Substitutions in a minibinder directed against a plant tyrosine decarboxylase

The starting design was a helical minibinder of 82 residues, modelled with its first two helices lying against tyrosine decarboxylase from Mesangiospermae. All structures and binding outcomes described here were computed, and none was measured.

Target sequence: MVMRLYGVENLQSYITKHIDLAKIFEEFVISDSRFEVVTPRNFSLVCFRLLPPPSDEDNGHKLNYDLMDYANSSGKIFICHTVLSGKLVLRFVVGAPLTEEHHIIAAWKLLQDEATKLLGNLSII

Starting design: SNMTIFEAFKELIQNGTDEEKAEAMTYFLSLYSMFMYHMGKPMNVDMSDMSFEEKEAKVMSMIDDLEEEYGEEFEKEYGLNQ

Folding the sequences together gives this model.
Amino acid sequence: MVMRLYGVENLQSYITKHIDLAKIFEEFVISDSRFEVVTPRNFSLVCFRLLPPPSDEDNGHKLNYDLMDYANSSGKIFICHTVLSGKLVLRFVVGAPLTEEHHIIAAWKLLQDEATKLLGNLSII
Amino acid sequence: SNMTIFEAFKELIQNGTDEEKAEAMTYFLSLYSMFMYHMGKPMNVDMSDMSFEEKEAKVMSMIDDLEEEYGEEFEKEYGLNQ
Repeated sequence: MVMRLYGVENLQSYITKHIDLAKIFEEFVISDSRFEVVTPRNFSLVCFRLLPPPSDEDNGHKLNYDLMDYANSSGKIFICHTVLSGKLVLRFVVGAPLTEEHHIIAAWKLLQDEATKLLGNLSII
Repeated sequence: SNMTIFEAFKELIQNGTDEEKAEAMTYFLSLYSMFMYHMGKPMNVDMSDMSFEEKEAKVMSMIDDLEEEYGEEFEKEYGLNQ
């Protein structure tokens, strides 16, 4: 009985921690006008997208897919995607037990740097 | 002697408050997605048309299936006794 309660409390602690980390990531996204939070945060999930420039022909589908592909290929963060109201949106997933705030900060910097690169490429075209 | 992550998820989803259940299901699906991506089997699970009860039943089934097929691997990566 005591062991069962301890294990549930431990899992709950991880869930609460990861919701708090997702709040930090969400605040980062809000702070950068190149991005938007697409829906209210759902616990530990943040749904966001990189806003396409007016010249973009597919409403940011390729832009956001390339951002996700780069991020996942780094091996440092995990992003999945979905389609909401015809837009490809990204979900930042906070779930590894060892994730700390500094990992969220590093993940955000990685995303910002790649966004700068991808948007710069579109402006050349 | 120690509770597995599978037992803990099931306990929380079966006996938690509605908010605790929703939090746990969301977190499980996040871990599931990351684990299956790591295994070379990326998943796209769409539950948008499901009621809360249908989502709960689906997640409980997924926990059982994951435990049966990948229980040791998943517990090693995400277990509670680390």

In binder helix 1, A8, F9, E11 and L12 covered a hydrophobic patch around target V8 and L11. Helix 2 ran from target F43 to F78, with binder Y27 hydrogen bonding to target H18 and the target G95 backbone. Binder Y78 and L80 added contacts near the chain's end.

Each mutant was compared with the template, the best design up to that point. Residues below belong to the binder unless assigned to the target.

1. In E20->S/Y37->L/L80->W, the original E20 grazed target Q12, Y37 lay against target F78, and L80 contacted target G7, L11 and Y14. Predicted binding was weaker. W80 kept that packing but lost a backbone hydrogen bond to target N10, and L37 left target F78. Either loss may have contributed.

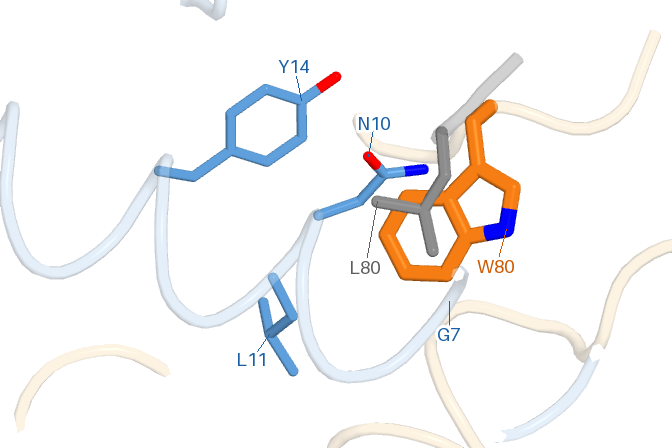
L80->W, with the old side chain gray, the new one orange, and target G7, N10, L11 and Y14 blue. Throughout, dashed lines are the polar contacts of just the one model drawn; some don't hold up in repeat predictions, and the text doesn't count them.

2. S33->E/Y78->F replaced a serine just reaching target F78 and a tyrosine resting on target P97. The pair was predicted to be neutral. E33 formed a salt bridge with target R91 without evident benefit, while F78 retained the proline contact, suggesting a dispensable hydroxyl.

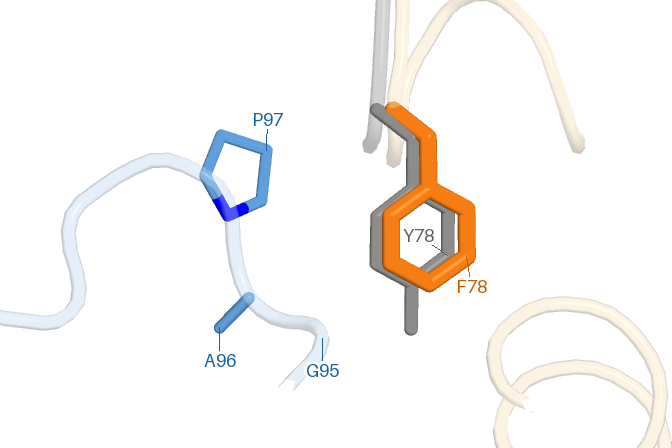
Y78->F beside target G95, A96 and P97.

3. A8->K/L12->E placed charges where both residues had touched target L11, with L12 also reaching target V8 and Q12. The calculation strongly disfavored this mutant. It could not be reliably positioned, probably because burying charges against a hydrophobic patch is costly.

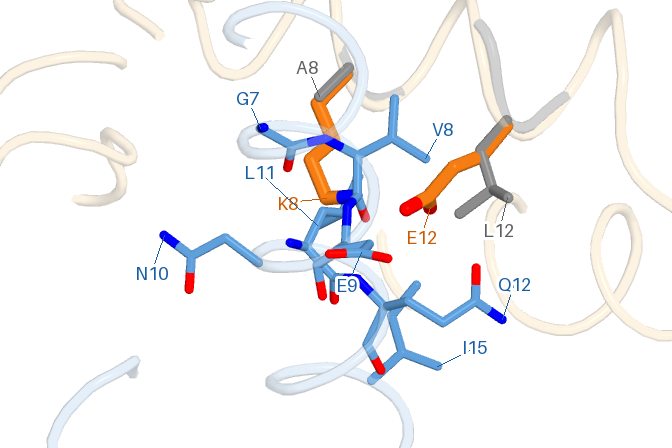
A8->K/L12->E laid onto the template's pose, near target V8, L11 and Q12.

4. A8->Y/E11->D altered the residues facing target L11 and V8, respectively. Predicted binding was much weaker, and no dependable binding mode emerged. The tyrosine may have been too large for the space alanine had occupied.

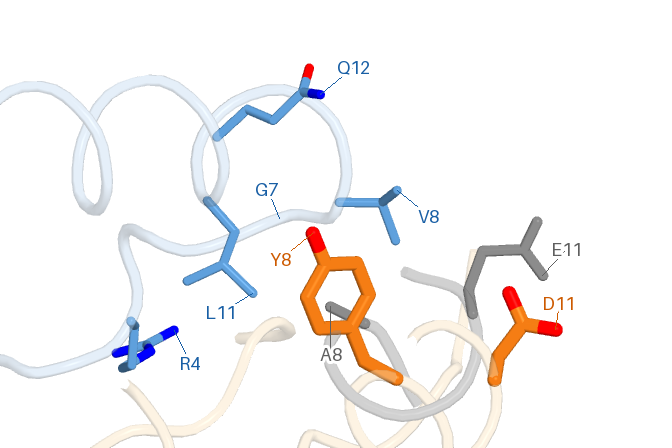
A8->Y/E11->D near target G7, V8 and L11.

5. E11->D/E20->Q shortened the side chain on target V8 and removed a charge bordering target Q12. The computed effect was neutral, and both contacts persisted. This tolerance of D11 pointed to Y8 as the likely problem in mutant 4.

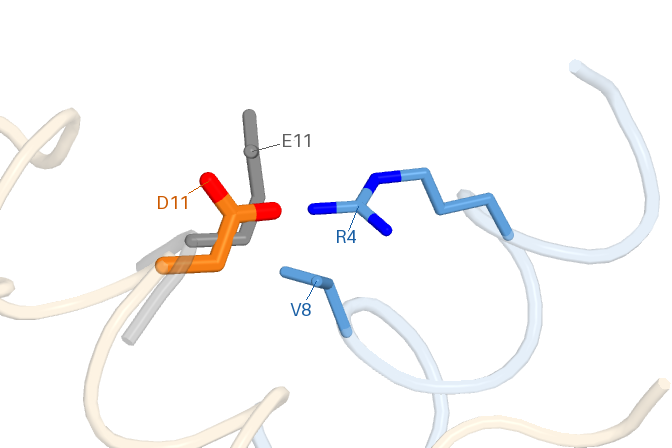
E11->D beside target R4 and V8.

6. E11->L/E23->Q removed two carboxylates, one by target V8 and the other by target I19 and F43. Predicted binding was essentially unchanged. Both replacements kept their packing, and Q23 hydrogen bonded to target Q12, so neither charge appeared necessary.

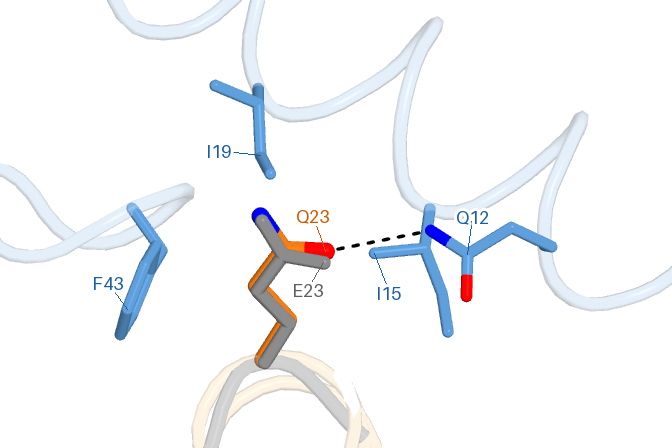
E23->Q among target Q12, I15, I19 and F43.

7. M43->V/Y78->F changed a loop residue without lasting target contact and the ring on target P97. The calculation showed no preference. V43 stayed uninvolved and F78 still met the proline, consistent with mutant 2.

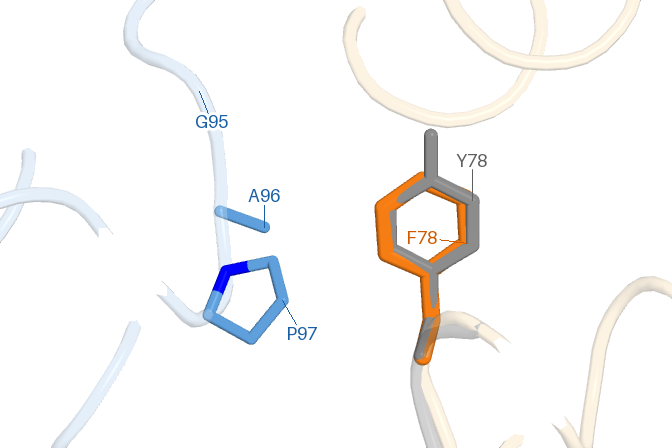
Y78->F with target G95, A96 and P97.

8. Y37->L/Y78->I exchanged the rings on target F78 and P97 for aliphatic groups. This was computed to be unfavorable. L37 still reached target F78, but I78 only brushed target A96, and L12 and Y27 lost target L11. An aromatic ring probably helped at one or both positions.

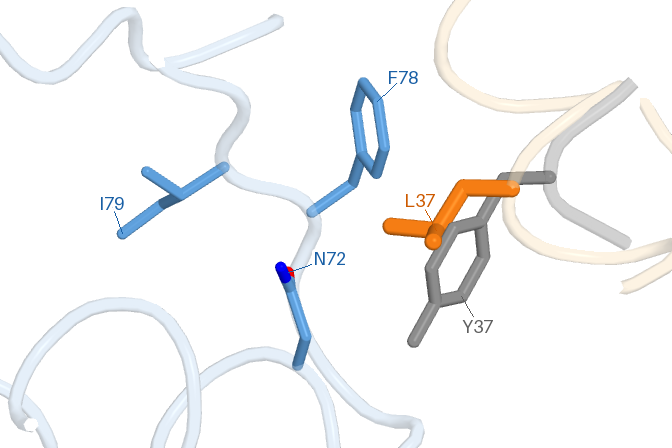
Y37->L near target N72, F78 and I79.

9. L12->T/M34->F replaced the leucine on target V8, L11 and Q12 and the methionine on target F78 and G95. The mutant was expected to be a weaker binder. T12 scarcely reached its patch, and both F34 and Y27 lost target G95. Reduced hydrophobic burial or crowding by the new ring could have been responsible.

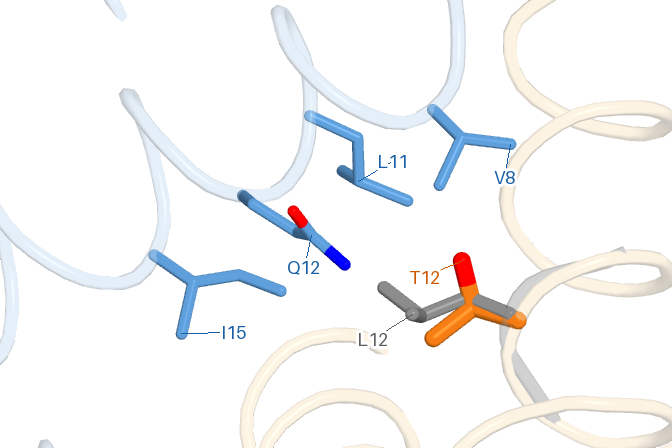
L12->T facing target V8, L11, Q12 and I15.

10. F9->L/E20->L/E23->N involved residues on target L11, near target Q12, and against target I19 and F43, respectively. It was predicted to be strongly deleterious. Those contacts survived, but T26 left target F43 and Y27 lost both hydrogen bonds, suggesting an indirect disturbance of helix 2.

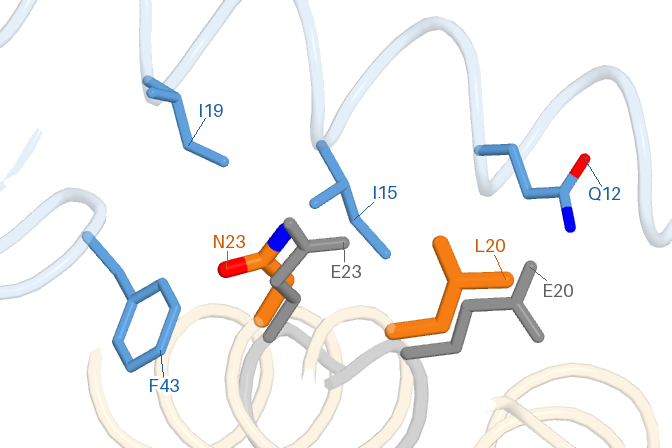
E20->L/E23->N with target Q12, I15, I19 and F43.

11. A24->M/S30->I enlarged two small residues, one skimming target I15 and the other target S44, L45 and V93. Predicted binding was far weaker. M24 pressed against target I15 and I30 against target L45 and V93, but the binder shifted, and A22 and E23 lost contacts. The added bulk probably did not fit the original arrangement.

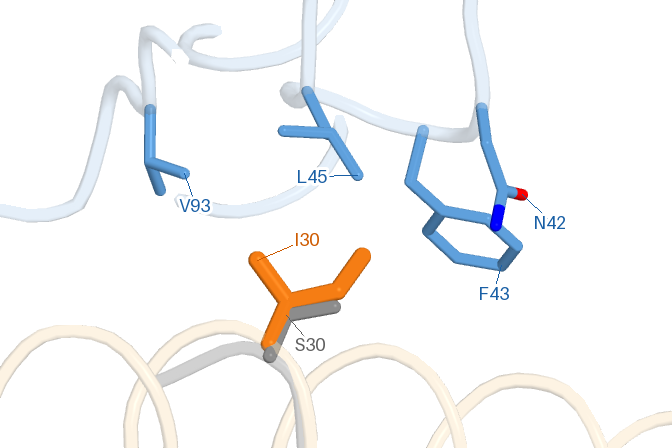
S30->I near target L45 and V93, with the template laid onto the new pose.

12. In E19->K/E23->Q/M34->E, E19 had grazed target F43, E23 had touched target I19 and F43, and M34 target F78 and G95. The combination was predicted to be neutral. K19 made no lasting contact, Q23 kept only target F43, and E34 moved to target C80. A new hydrogen bond from E20 to target Q12 may have offset the losses.

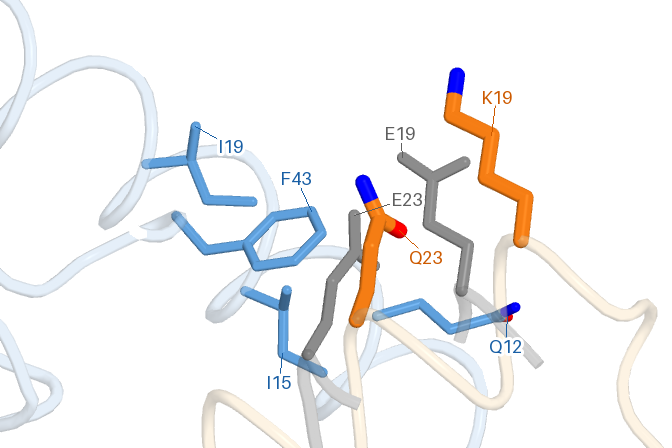
E19->K/E23->Q near target Q12, I19 and F43.

13. T26->Q/S30->N introduced amides where threonine had met target F43 and serine had lightly touched target S44, L45 and V93. Favored by the calculation, this mutant became the template. Q26 hydrogen bonded to target N42 and lay against target L45. N30 hydrogen bonded to target S44 and the backbones of target S44 and V94. Together, the amides appeared to satisfy polar groups that the shorter residues had not.

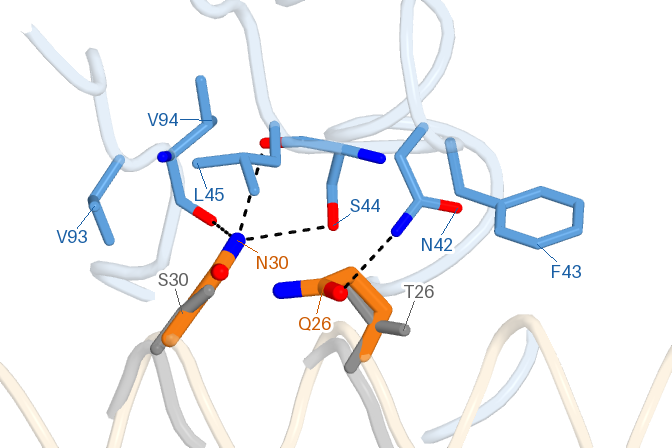
T26->Q/S30->N among target N42, S44, L45, V93 and V94.

14. Y27->Q/N30->W replaced the ring spanning target L11, I15, H18 and G95 and the amide bridging target S44 and V94. The result was computed to be highly unfavorable. Q27 bonded to target S44 and V94 but retained only target I15 of its former partners, while W30 met target F78 and V93. These contacts apparently could not replace the originals.

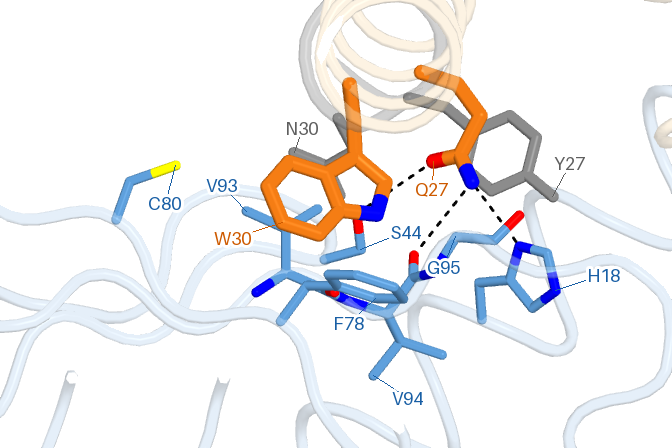
Y27->Q/N30->W with target H18, S44, F78, V93 and G95.

15. N30->A/Y78->F removed the amide bonded to target S44 and V94 and the hydroxyl of the ring by target P97. A weaker binder was expected. A30 only grazed target V93, and F78 sat loosely. Because Y78->F had been tolerated earlier, the missing N30 hydrogen bonds were the likelier cause.

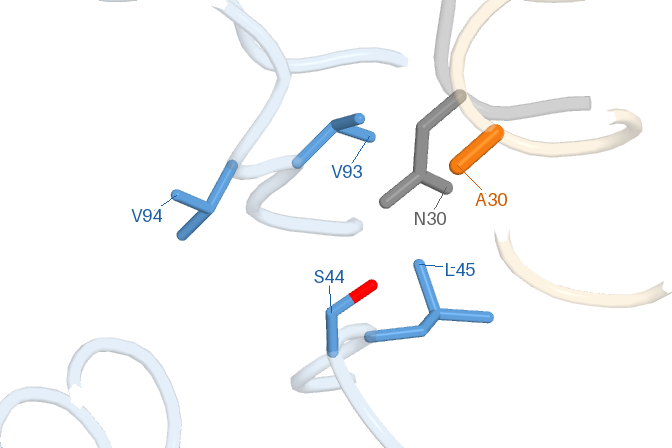
N30->A beside target S44, L45, V93 and V94.

16. A24->M/Q26->K changed the alanine near target I15 and the glutamine on target N42 and L45. It was strongly disfavored by the calculation. M24 contacted target I15, K26 touched target N42 and F43 without the hydrogen bond, and the binder moved. The parallel with mutant 11 suggested that M24 acted as a wedge, although it was never tested alone.

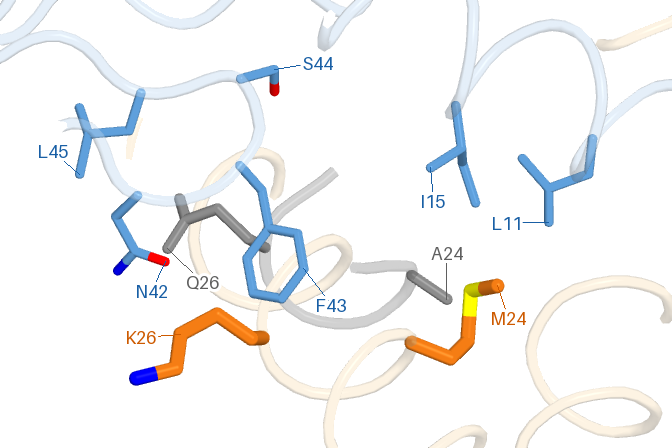
A24->M/Q26->K near target I15, N42, F43 and L45.

17. L12->F/Q26->M enlarged the residue on target V8, L11 and Q12 and removed the amide bonded to target N42. This was predicted to be deleterious. F12 additionally reached target I15 and M26 met target N42 and F43, but the binder shifted and Y27 lost target L11. Either the bulk or the missing bond might explain the result.

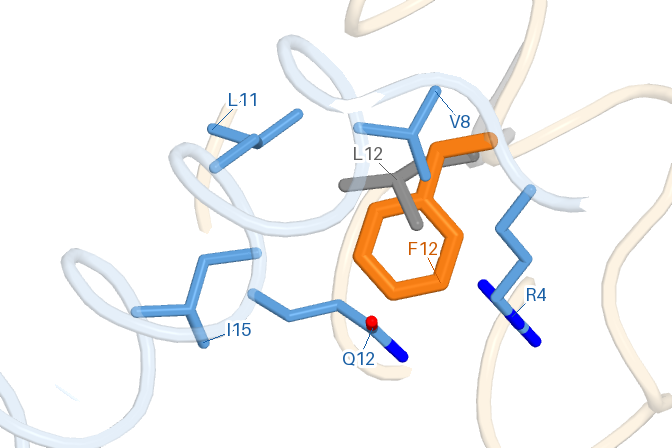
L12->F among target V8, L11, Q12 and I15.

18. L31->Q/S33->M/E56->Q altered a leucine on target G95, a serine bordering target F78 and a glutamate outside the interface. Predicted binding was stronger, and all three substitutions were carried forward. Q31 hydrogen bonded to the target G95 backbone and M33 lay against target C80 and R91. These gains plausibly outweighed the loss of the bond from Q26 to target N42.

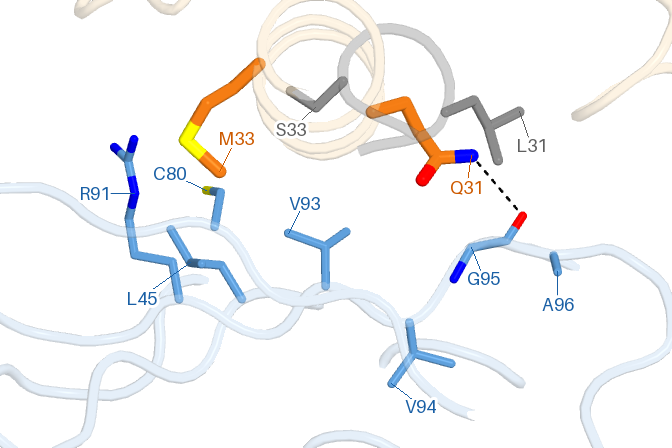
L31->Q/S33->M with target C80, R91, V93 and G95.

19. E19->Q/M50->L changed two residues lacking persistent target contacts in the template. The pair was computed to be favorable and was retained. Q19 just reached target F43 and L50 remained uninvolved, while A22 regained target F43 and Q26 its bond to target N42. The substituted residues' own contacts did not explain the gain.

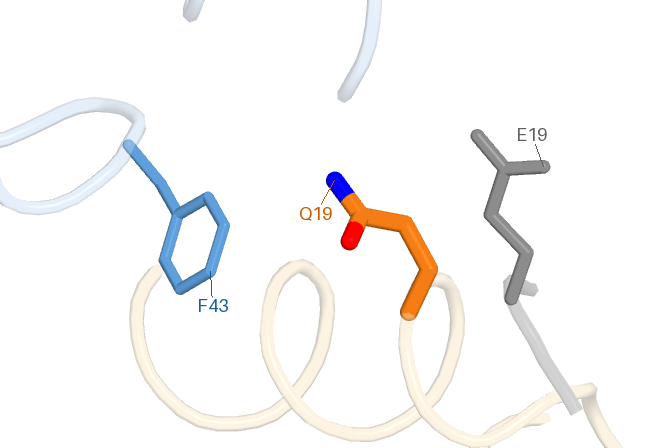
E19->Q beside target F43.

Mutant 19 was the best design overall, carrying E19->Q/T26->Q/S30->N/L31->Q/S33->M/M50->L/E56->Q. It had a confidently modelled interface and was expected to be a much stronger binder than the starting design.

Final design: SNMTIFEAFKELIQNGTDQEKAEAMQYFLNQYMMFMYHMGKPMNVDMSDLSFEEKQAKVMSMIDDLEEEYGEEFEKEYGLNQ

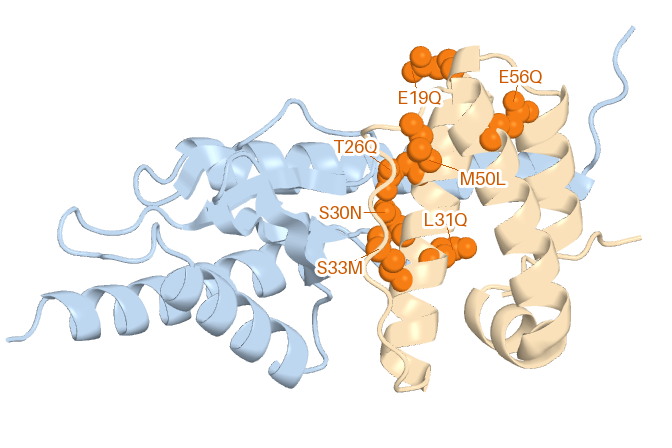
The final complex, with the target pale blue, the binder pale orange and side chains differing from the start as orange spheres.

The predictions favored a binder combining close hydrophobic packing with hydrogen bonds to the target's loops. The patch at target V8 and L11 suited a small A8 beside nonpolar F9 and L12. In helix 2, Y27 supplied both a ring and hydrogen bonds, while amides at 26, 30 and 31 engaged target N42, S44, V94 and G95, largely through backbone groups. M33, M34 and Y37 covered target F78, tyrosine or phenylalanine at 78 suited target P97, and L80 lay against target L11 and Y14. In the final model, the unchanged N44, V45 and D46 also bonded to target H81, T82 and R91.

Positions 11 and 43 tolerated the substitutions tried. The calculation disfavored mutants with charge or extra bulk at 8 and 12, threonine at 12, methionine at 24, leucine at 37, or replacement of Y27 or N30. Since substitutions were always combined, these individual preferences remained inferences. Added contacts did not improve predicted binding when the binder shifted from its established position.